# A helical minibinder on a Rhodobacterales SH3 domain-containing protein

The binder covered a mostly nonpolar surface on an SH3 domain-containing protein from Rhodobacterales: a patch of methionine, proline and valine beside a loop bearing an arginine and an aspartate. All structures and binding outcomes here were computed, not measured.

Target: MQYEVTENWTATAADPIKVRAGDPVELDGRSDERDGHRWLWARSRTGGEGWVPEALPMPAPEGYVATVDYTARELSCKAGEVVRAVSEGHGWAWCENADGASGWVPLDHLRMQRAGYRAH

Starting binder, 93 residues: GRRRRRRRRRRREAEELLEIIKDLLEIAEENELSEEELREIFSIMNDIYQIILRIMGEEEIKEPQEGYYAIVKKLLRLIEEEREEEERRRRER

Modelled complex:
């Protein structure tokens, strides 16, 4: 799906969490709810932090582990850019830009390339 | 009654899915899989387990959860062992 960026987005984290399934994750008890989805604040073994879907961590003998591969990395982008969404969920799209960089962008900063094709 | 019969069917379906998870663990134990492949198997197991959770409901999940925990413990050990072996091989090169 092609999108035009409608408002600048600057990645909000310097060291976003990145984990593979089975990696330990540390939860500090913070939670947030957005658009019907609950998020937990998590930290990886290497120190990266970020919001993860509530289903991502599972209990394990030494605390919690990630159940899937996941990263909270965001893609900085400027209004007017065109990005390709690879997947979407919970108010964000995983996008790739022309330079080959990728990351999450809020859906409310994106409009389908052919805006008249899909009206909100 | 009908409610009891439906509950028995859901339990059987969940047990069948758990057997698939056990088969995946057996594959992981009997083959020389890479760390990446083991992590992929774990991700698949978790996807299947989410289906079990949807089928069983909160009150009926205790027994399947205990079985799944035992499997997870074994698979996590295999992942760590392969990670350590891959690190050892890198140091020796």
């Amino acid at each position: 799906m092609q999108y035009e960026v409608t408002e600048n987005w600057t990645a909000t984290a310097a060291d976003p969490i990145k984990v593979r399934a089975g990696d330990p994750v540390e939860l500090d008890g913070r939670s947030d709810e957005r658009d019907g989805h609950r998020w937990l604040w998590a930290r990886s073994r290497t120190g990266g932090e970020g919001w993860v879907p509530e289903a991502l961590p599972m209990p394990a003998p030494e605390g919690y582990v990630a159940t899937v591969d996941y990263t909270a990395r965001e893609l900085s982008c400027k209004a007017g850019e065109v990005v390709r969404a690879v997947s979407e969920g919970h108010g964000w799209a995983w996008c790739e830009n022309a330079d080959g960089a990728s990351g999450w962008v809020p859906l409310d900063h994106l409009r389908m390339q052919r805006a008249g094709y899909r009206a909100h | 009654g009908r409610r009891r019969r439906r509950r028995r069917r859901r339990r059987r379906e969940a047990e069948e899915l758990l057997e698939i998870i056990k088969d995946l663990l057996e594959i992981a134990e009997e083959n020389e899989l890479s760390e990446e492949e083991l992590r992929e198997i774990f991700s698949i197991m978790n996807d299947i387990y989410q289906i079990i959770l949807r089928i069983m409901g909160e009150e009926e999940i205790k027994e399947p959860q205990e079985g799944y925990y035992a499997i997870v413990k074994k698979l996590l050990r295999l992942i760590e062992e392969e990670r350590e072996e891959e690190e050892r091989r890198r140091r020796e090169r």

Helix 2 of the binder lay against the target's Arg20–Asp23 loop and Thr67, and helix 3 against its Met58–Pro61 stretch. Every swap was made in the binder, on the running best, initially the starting design.

## 1. F42M+L76V+R83K

Phe42 packed against the target's Ala21, Gly22, Met58 and Val65, Leu76 against its Gly22 and Val65, and Arg83 sat near its Arg45. With these swaps in the sequence, predicted affinity was lower. No reliable complex emerged, perhaps because two neighbouring hydrophobic side chains shrank together.

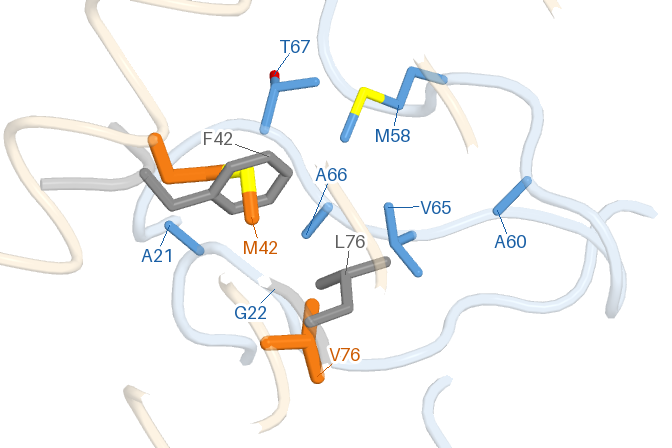
F42M+L76V by target Ala21, Gly22, Met58 and Val65, with old side chains gray, new ones orange and target residues blue. Here and below, any dashes link polar atoms that lie close in one sampled model; the text counts only contacts that most of the models share.

## 2. F42V+D47S+Y69K+R83E

Phe42 and Arg83 were swapped again, along with Asp47, which had no steady contact, and Tyr69, which lay on the target's Met58 and Pro59. Predicted affinity came out behind the running best. The placement was uncertain; removing both rings may have left Met58 poorly covered in this background.

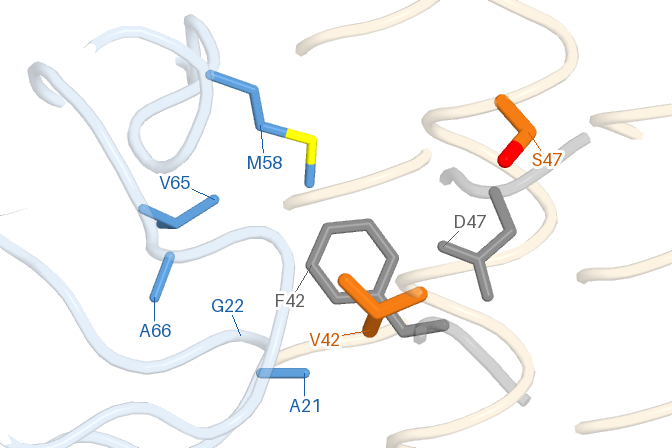
F42V+D47S by target Ala21, Gly22, Met58 and Val65.

## 3. R39M+S43G+Y69I

Arg39 packed along the target's Arg20 despite their like charges, hydrogen-bonded to its Ala21 backbone and salt-bridged its Asp23. Ser43 grazed target Ala21 and Thr67, while Tyr69 covered Met58 and Pro59. The variant was modelled as a weaker binder, with no dependable pose. Methionine can mimic arginine's aliphatic stem but not its polar bonds, a plausible cost.

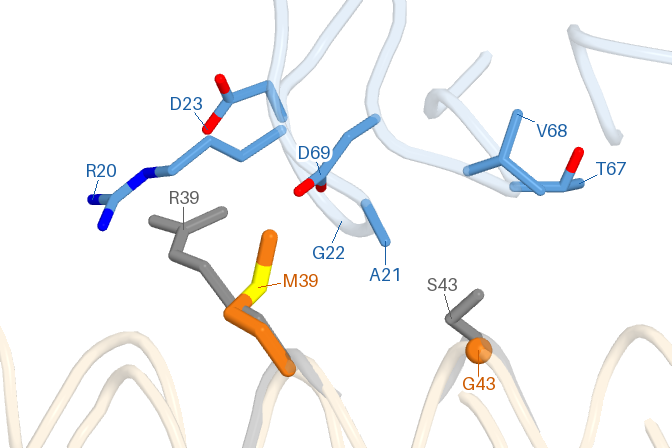
R39M+S43G overlaid on the earlier pose, by target Arg20, Ala21, Asp23 and Thr67.

## 4. E35Q+R39A+F42N+L76F

Glu35 and Arg39 formed salt bridges with target Arg20 and Asp23, while Phe42 and Leu76 shared its Gly22 and Val65. The swaps were predicted to reduce affinity. The binder found no convincing position, probably because both bridging charges vanished as a polar amide entered the nonpolar patch.

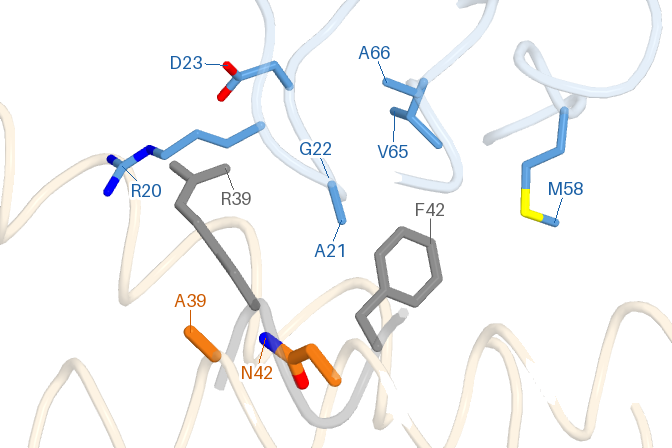
F42N+R39A overlaid on the earlier pose, by target Ala21, Asp23 and Met58.

## 5. E35R+R39H+Y69L

The same salt-bridging pair changed, together with Tyr69 over target Met58 and Pro59. In the prediction, this seemed to diminish affinity, and docking was unreliable. Arg35 would face a like charge in target Arg20, and histidine is probably too short and too weakly charged to replace Arg39.

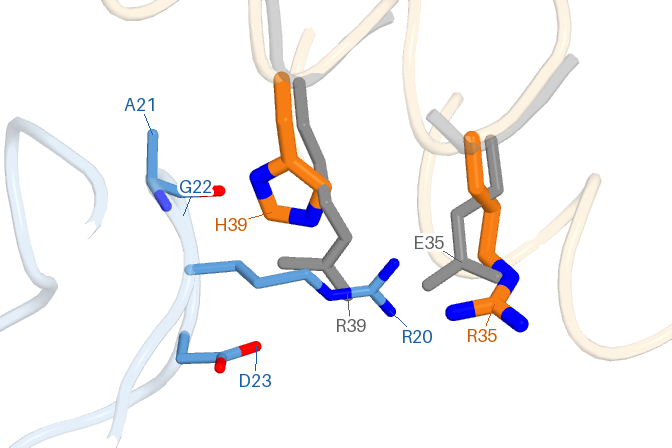
R39H+E35R overlaid on the earlier pose, by target Arg20 and Asp23.

## 6. N31E+N46G+Y69K+K73R

Asn31 had no steady contact, whereas Asn46 packed on target Thr67 and hydrogen-bonded to its backbone. Tyr69 lay on target Met58 and Pro59, and Lys73 on Pro61. With these swaps, predicted affinity was much higher, and the variant became the running best.

Lys69 now packed on target Ala60 and Pro61, Arg73 kept Pro61, and Glu31 stayed free. Gly46 only brushed the target, but binder Ser43 gained a backbone-to-backbone hydrogen bond with target Thr67, which Phe42 also reached. Binder Arg83 left the like-charged target Arg45, although Glu36 approached target Asp69 and some helix 3 packing was lost. Glycine may have let helix 2 settle closer, but no swap was isolated, and Y69K had also appeared in variant 2.

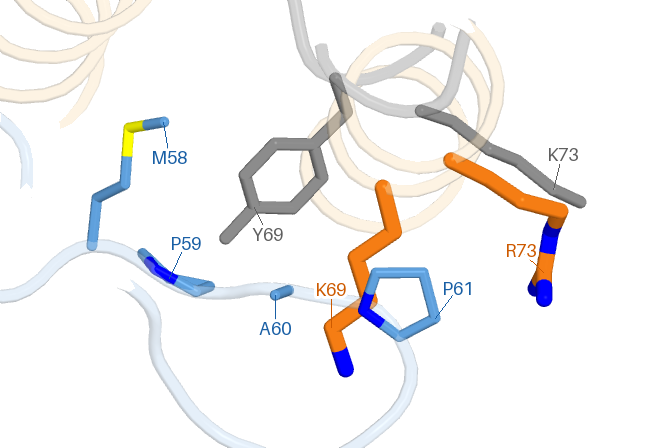
Y69K+K73R by target Met58, Pro59, Ala60 and Pro61.

## 7. R2L+D23G+R93Q

The binder's Arg2, Asp23 and Arg93 had no steady target contacts. Predicted affinity fell far behind the running best. The new residues made none either, yet the pose shifted and both salt bridges to the target loop broke. Glycine may have destabilized helix 1; direct contacts offer no explanation.

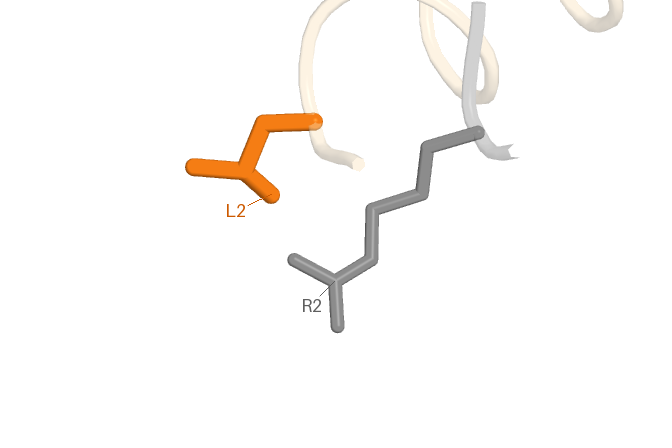
R2L, with the old binder overlaid on the new pose and no target residue close enough to draw.

## 8. Y49S+Q65D+K69Y+R73P

Tyr49 and Gln65 packed on target Pro59, Lys69 on its Ala60 and Pro61, and Arg73 on Pro61. The result was modelled as a much weaker binder. It adopted a different pose in which none of the four made steady contact. Proline probably disrupted helix 3, while the shorter side chains uncovered Pro59.

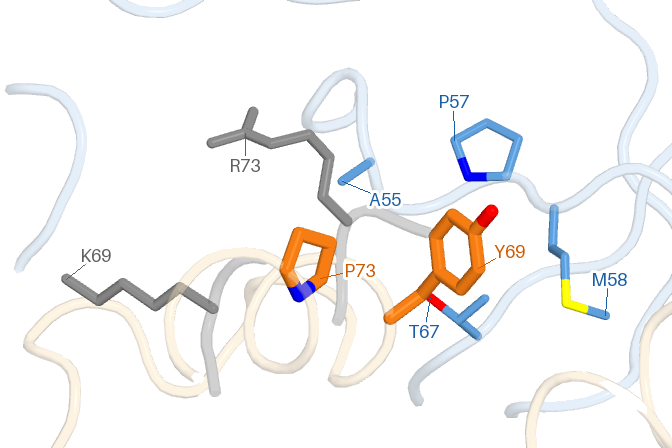
K69Y+R73P, with the old binder overlaid on the new pose, by target Ala55, Pro57, Met58 and Thr67.

## 9. F42V+S43T+I79V

Phe42 spanned target Ala21, Gly22, Met58, Val65 and Thr67, Ser43 bonded to the Thr67 backbone, and Ile79 had no steady contact. The swaps were predicted to enhance affinity and were carried forward.

Val42 touched only target Ala21 and Gly22, Thr43 hydrogen-bonded to the Thr67 backbone, and Val79 remained free. Binder Lys69 gained target Pro59, and Val72 traded Pro61 for Met58. Valine may suit the close approach to the loop, though its presence in variant 2 suggests that context matters.

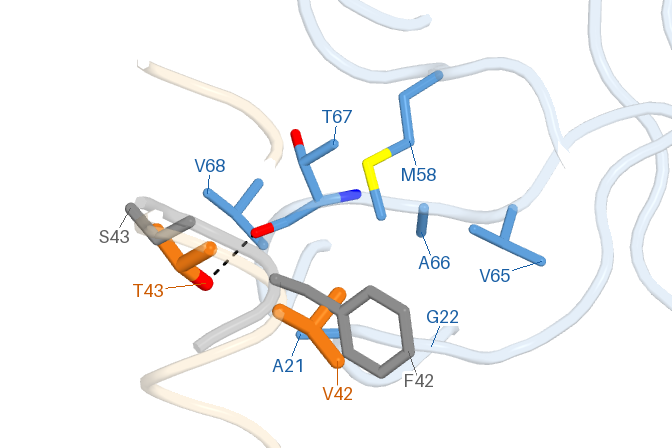
F42V+S43T by target Ala21, Gly22, Met58 and Thr67.

## 10. V42Y+Y49V+Q50L

Val42 rested on target Ala21 and Gly22, Tyr49 on Pro59, and Gln50 on Ala55. The swaps seemed to cut predicted affinity sharply, leaving no credible pose. Tyrosine might crowd the loop, and valine lacks the broad aromatic face that packs well against proline.

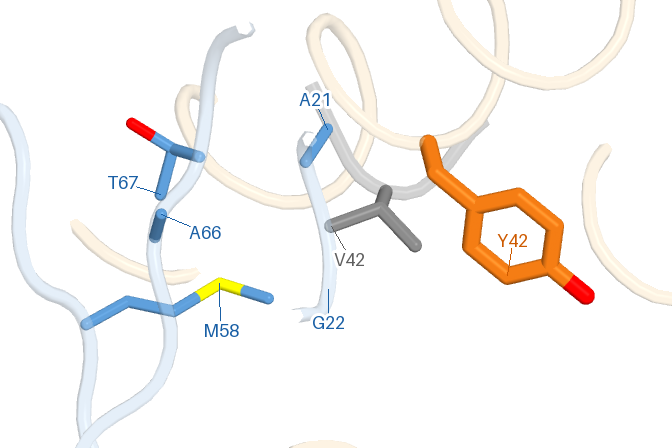
V42Y overlaid on the earlier pose, by target Ala21, Gly22 and Met58.

## 11. R39Y+M45V+K69L

Arg39 held target Arg20, Ala21 and Asp23, Met45 grazed its Met58, and Lys69 ran along its Pro59–Pro61. With these swaps, predicted affinity was much lower and the placement unresolved. Tyrosine cannot supply the salt bridge to Asp23, which is one likely contributor.

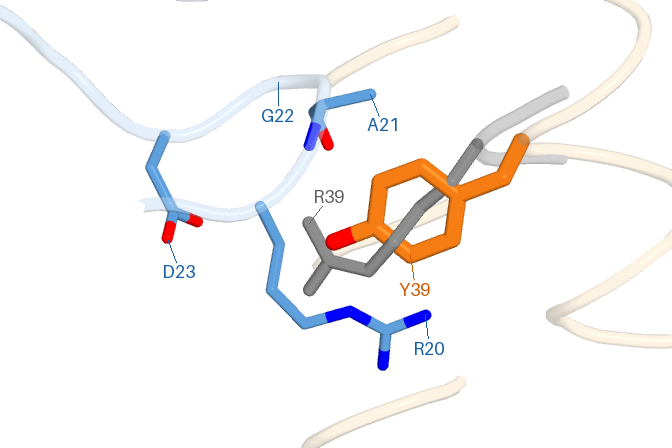
R39Y overlaid on the earlier pose, by target Arg20, Ala21 and Asp23.

## 12. R6T+M45F+I61V

Arg6 and Ile61 had no steady contacts, and Met45 only skimmed target Met58. Predicted affinity came out ahead, making this the running best. Phe45 packed properly on Met58, while Thr6 and Val61 stayed off the target. Aromatic rings pair well with methionine, so M45F is the likeliest cause, although it was not tested alone.

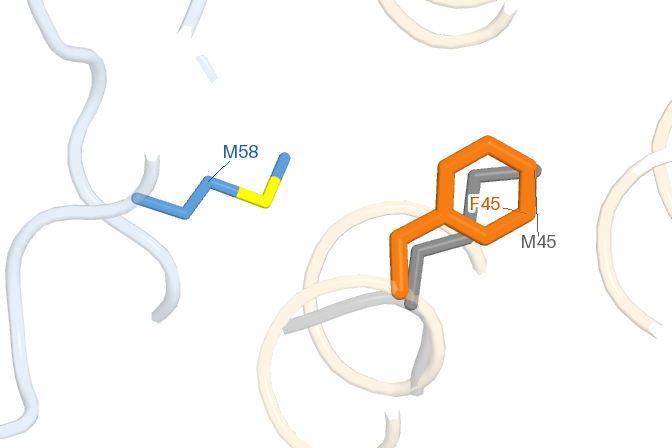
M45F by target Met58.

## 13. E32D+Q50N+E92G

Gln50 packed on target Ala55; Glu32 and Glu92 had no steady partners. The variant was modelled as a much weaker binder, without a trustworthy pose. Asparagine may fall short of Ala55, but that small contact hardly explains so large a change.

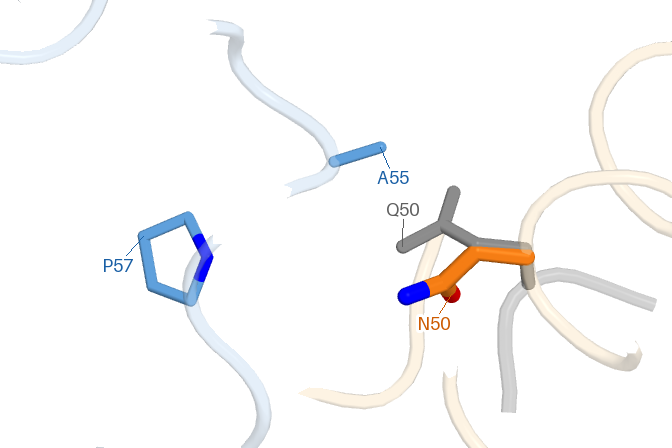
Q50N by target Ala55 and Pro57.

## 14. E40A+V42F+K69F

Glu40 had no steady contact, Val42 sat on target Ala21 and Gly22, and Lys69 on Pro59 and Ala60. The swaps were predicted to reduce affinity greatly, and no clear binding mode remained. Phe42 had been accommodated earlier, so any crowding would presumably reflect its new neighbours, such as binder Phe45.

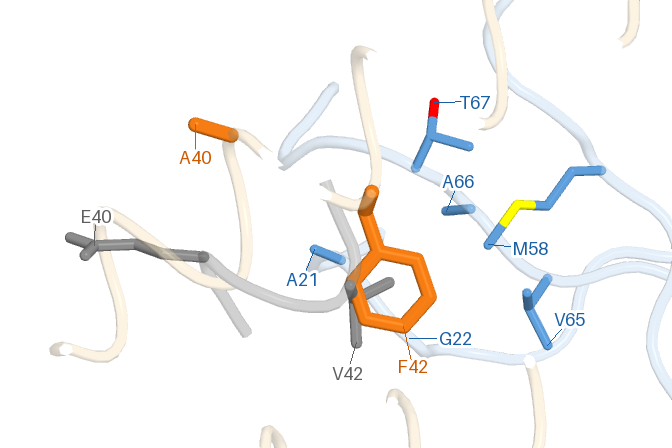
V42F+E40A by target Ala21, Gly22, Met58 and Val65.

## 15. R39Y+T43V+Y49E+V72R

Arg39 gripped the target loop, and Thr43 bonded to the target's Thr67 backbone. Tyr49 covered target Pro59, and Val72 its Met58 and Ala60. Computed affinity seemed to drop steeply, with no reliable complex. Losing polar anchors while putting charges on the nonpolar patch probably contributed.

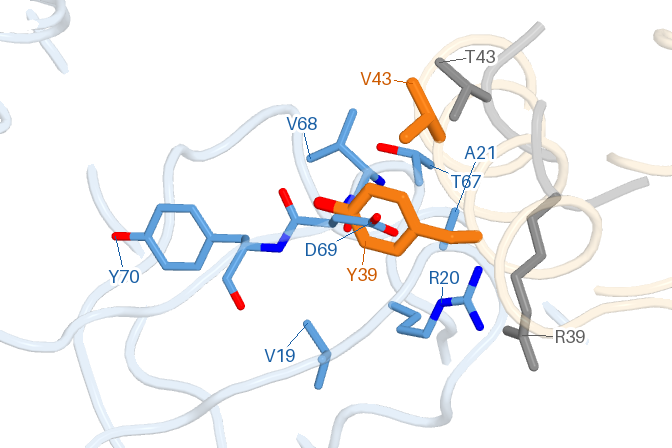
R39Y+T43V overlaid on the earlier pose, by target Arg20, Ala21 and Thr67.

## 16. E35T+V42A+Y68H

Glu35 paired with target Arg20, Val42 touched its Ala21 and Gly22, and Tyr68 packed on its Met58. With these swaps, predicted affinity was much lower and the pose doubtful. Threonine gives up the salt bridge, and the other two swaps probably thinned the hydrophobic packing.

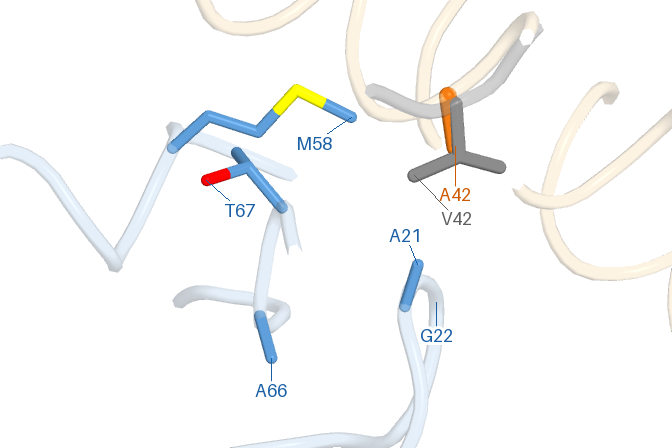
V42A overlaid on the earlier pose, by target Ala21, Gly22 and Met58.

## 17. E35D+Y49A+Q50H+K69R

Glu35 bridged to target Arg20, Tyr49 and Gln50 covered its Pro59 and Ala55, and Lys69 lay on its Pro59 and Ala60. Predicted affinity came out far behind the running best, with no settled placement. Aspartate keeps the charge but may lack the reach, and alanine removes the ring from Pro59.

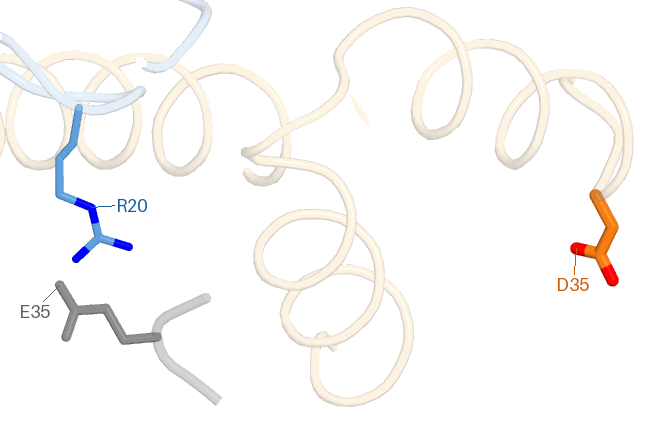
E35D overlaid on the earlier pose, by target Arg20.

## 18. V61L+Q65E+K69Y

Val61 had no steady contact, Gln65 packed on target Pro59, and Lys69 on Pro59 and Ala60. The binder was predicted to be neither appreciably tighter nor weaker, so the running best stayed.

Tyr69 covered target Pro59–Pro61, while Leu61 and Glu65 made no steady contact. Binder Pro64 gained target Pro59 and Tyr68 hydrogen-bonded to its backbone, but Tyr68 and Val72 left Met58. Gains and losses apparently cancelled, suggesting that K69Y alone did not explain variant 8.

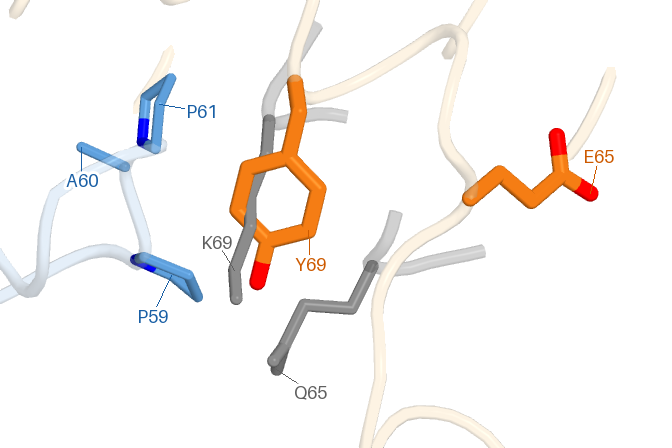
K69Y+Q65E by target Pro59, Ala60 and Pro61.

## The best design

Variant 12 was best overall, with a confidently modelled interface and predicted binding far better than the start. It carried R6T+N31E+F42V+S43T+M45F+N46G+I61V+Y69K+K73R+I79V.

Its sequence: GRRRRTRRRRRREAEELLEIIKDLLEIAEEEELSEEELREIVTIFGDIYQIILRIMGEEEVKEPQEGYKAIVRKLLRLVEEEREEEERRRRER

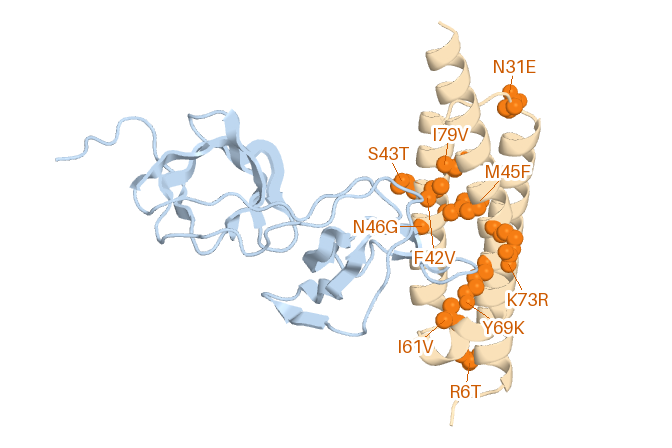
The final complex, with the target pale blue, the binder pale orange and side chains that differ from the start as orange spheres.

## What this target wants

The predictions favor a nonpolar contact surface edged by salt bridges, though swaps always came in groups, so individual preferences are inferences. At the edge, binder Glu35 paired with target Arg20, and Arg39 with target Asp23 and the Ala21 backbone. Every variant altering either fared worse.

Along helix 2, the favored combination was compact Val42 against target Ala21 and Gly22, Thr43 bonding to the Thr67 backbone, and Gly46 leaving room. Target Met58 took hydrophobic cover from binder Phe45, Tyr68 and Val72, and target Pro59 from aromatic Tyr49, aided by Gln65. The long side chains of binder Gln50, Lys69 and Arg73 reached target Ala55, Pro59–Ala60 and Pro61 respectively, with tyrosine also tolerated at 69 in one setting. Binder Leu76 covered target Gly22 and Val65.

The predictions argue against shortening or neutralizing the salt-bridging pair, removing the ring at 49, placing charge against target Met58, or putting proline within helix 3. They also counsel care away from the interface, where swaps alone were enough to shift the modelled pose.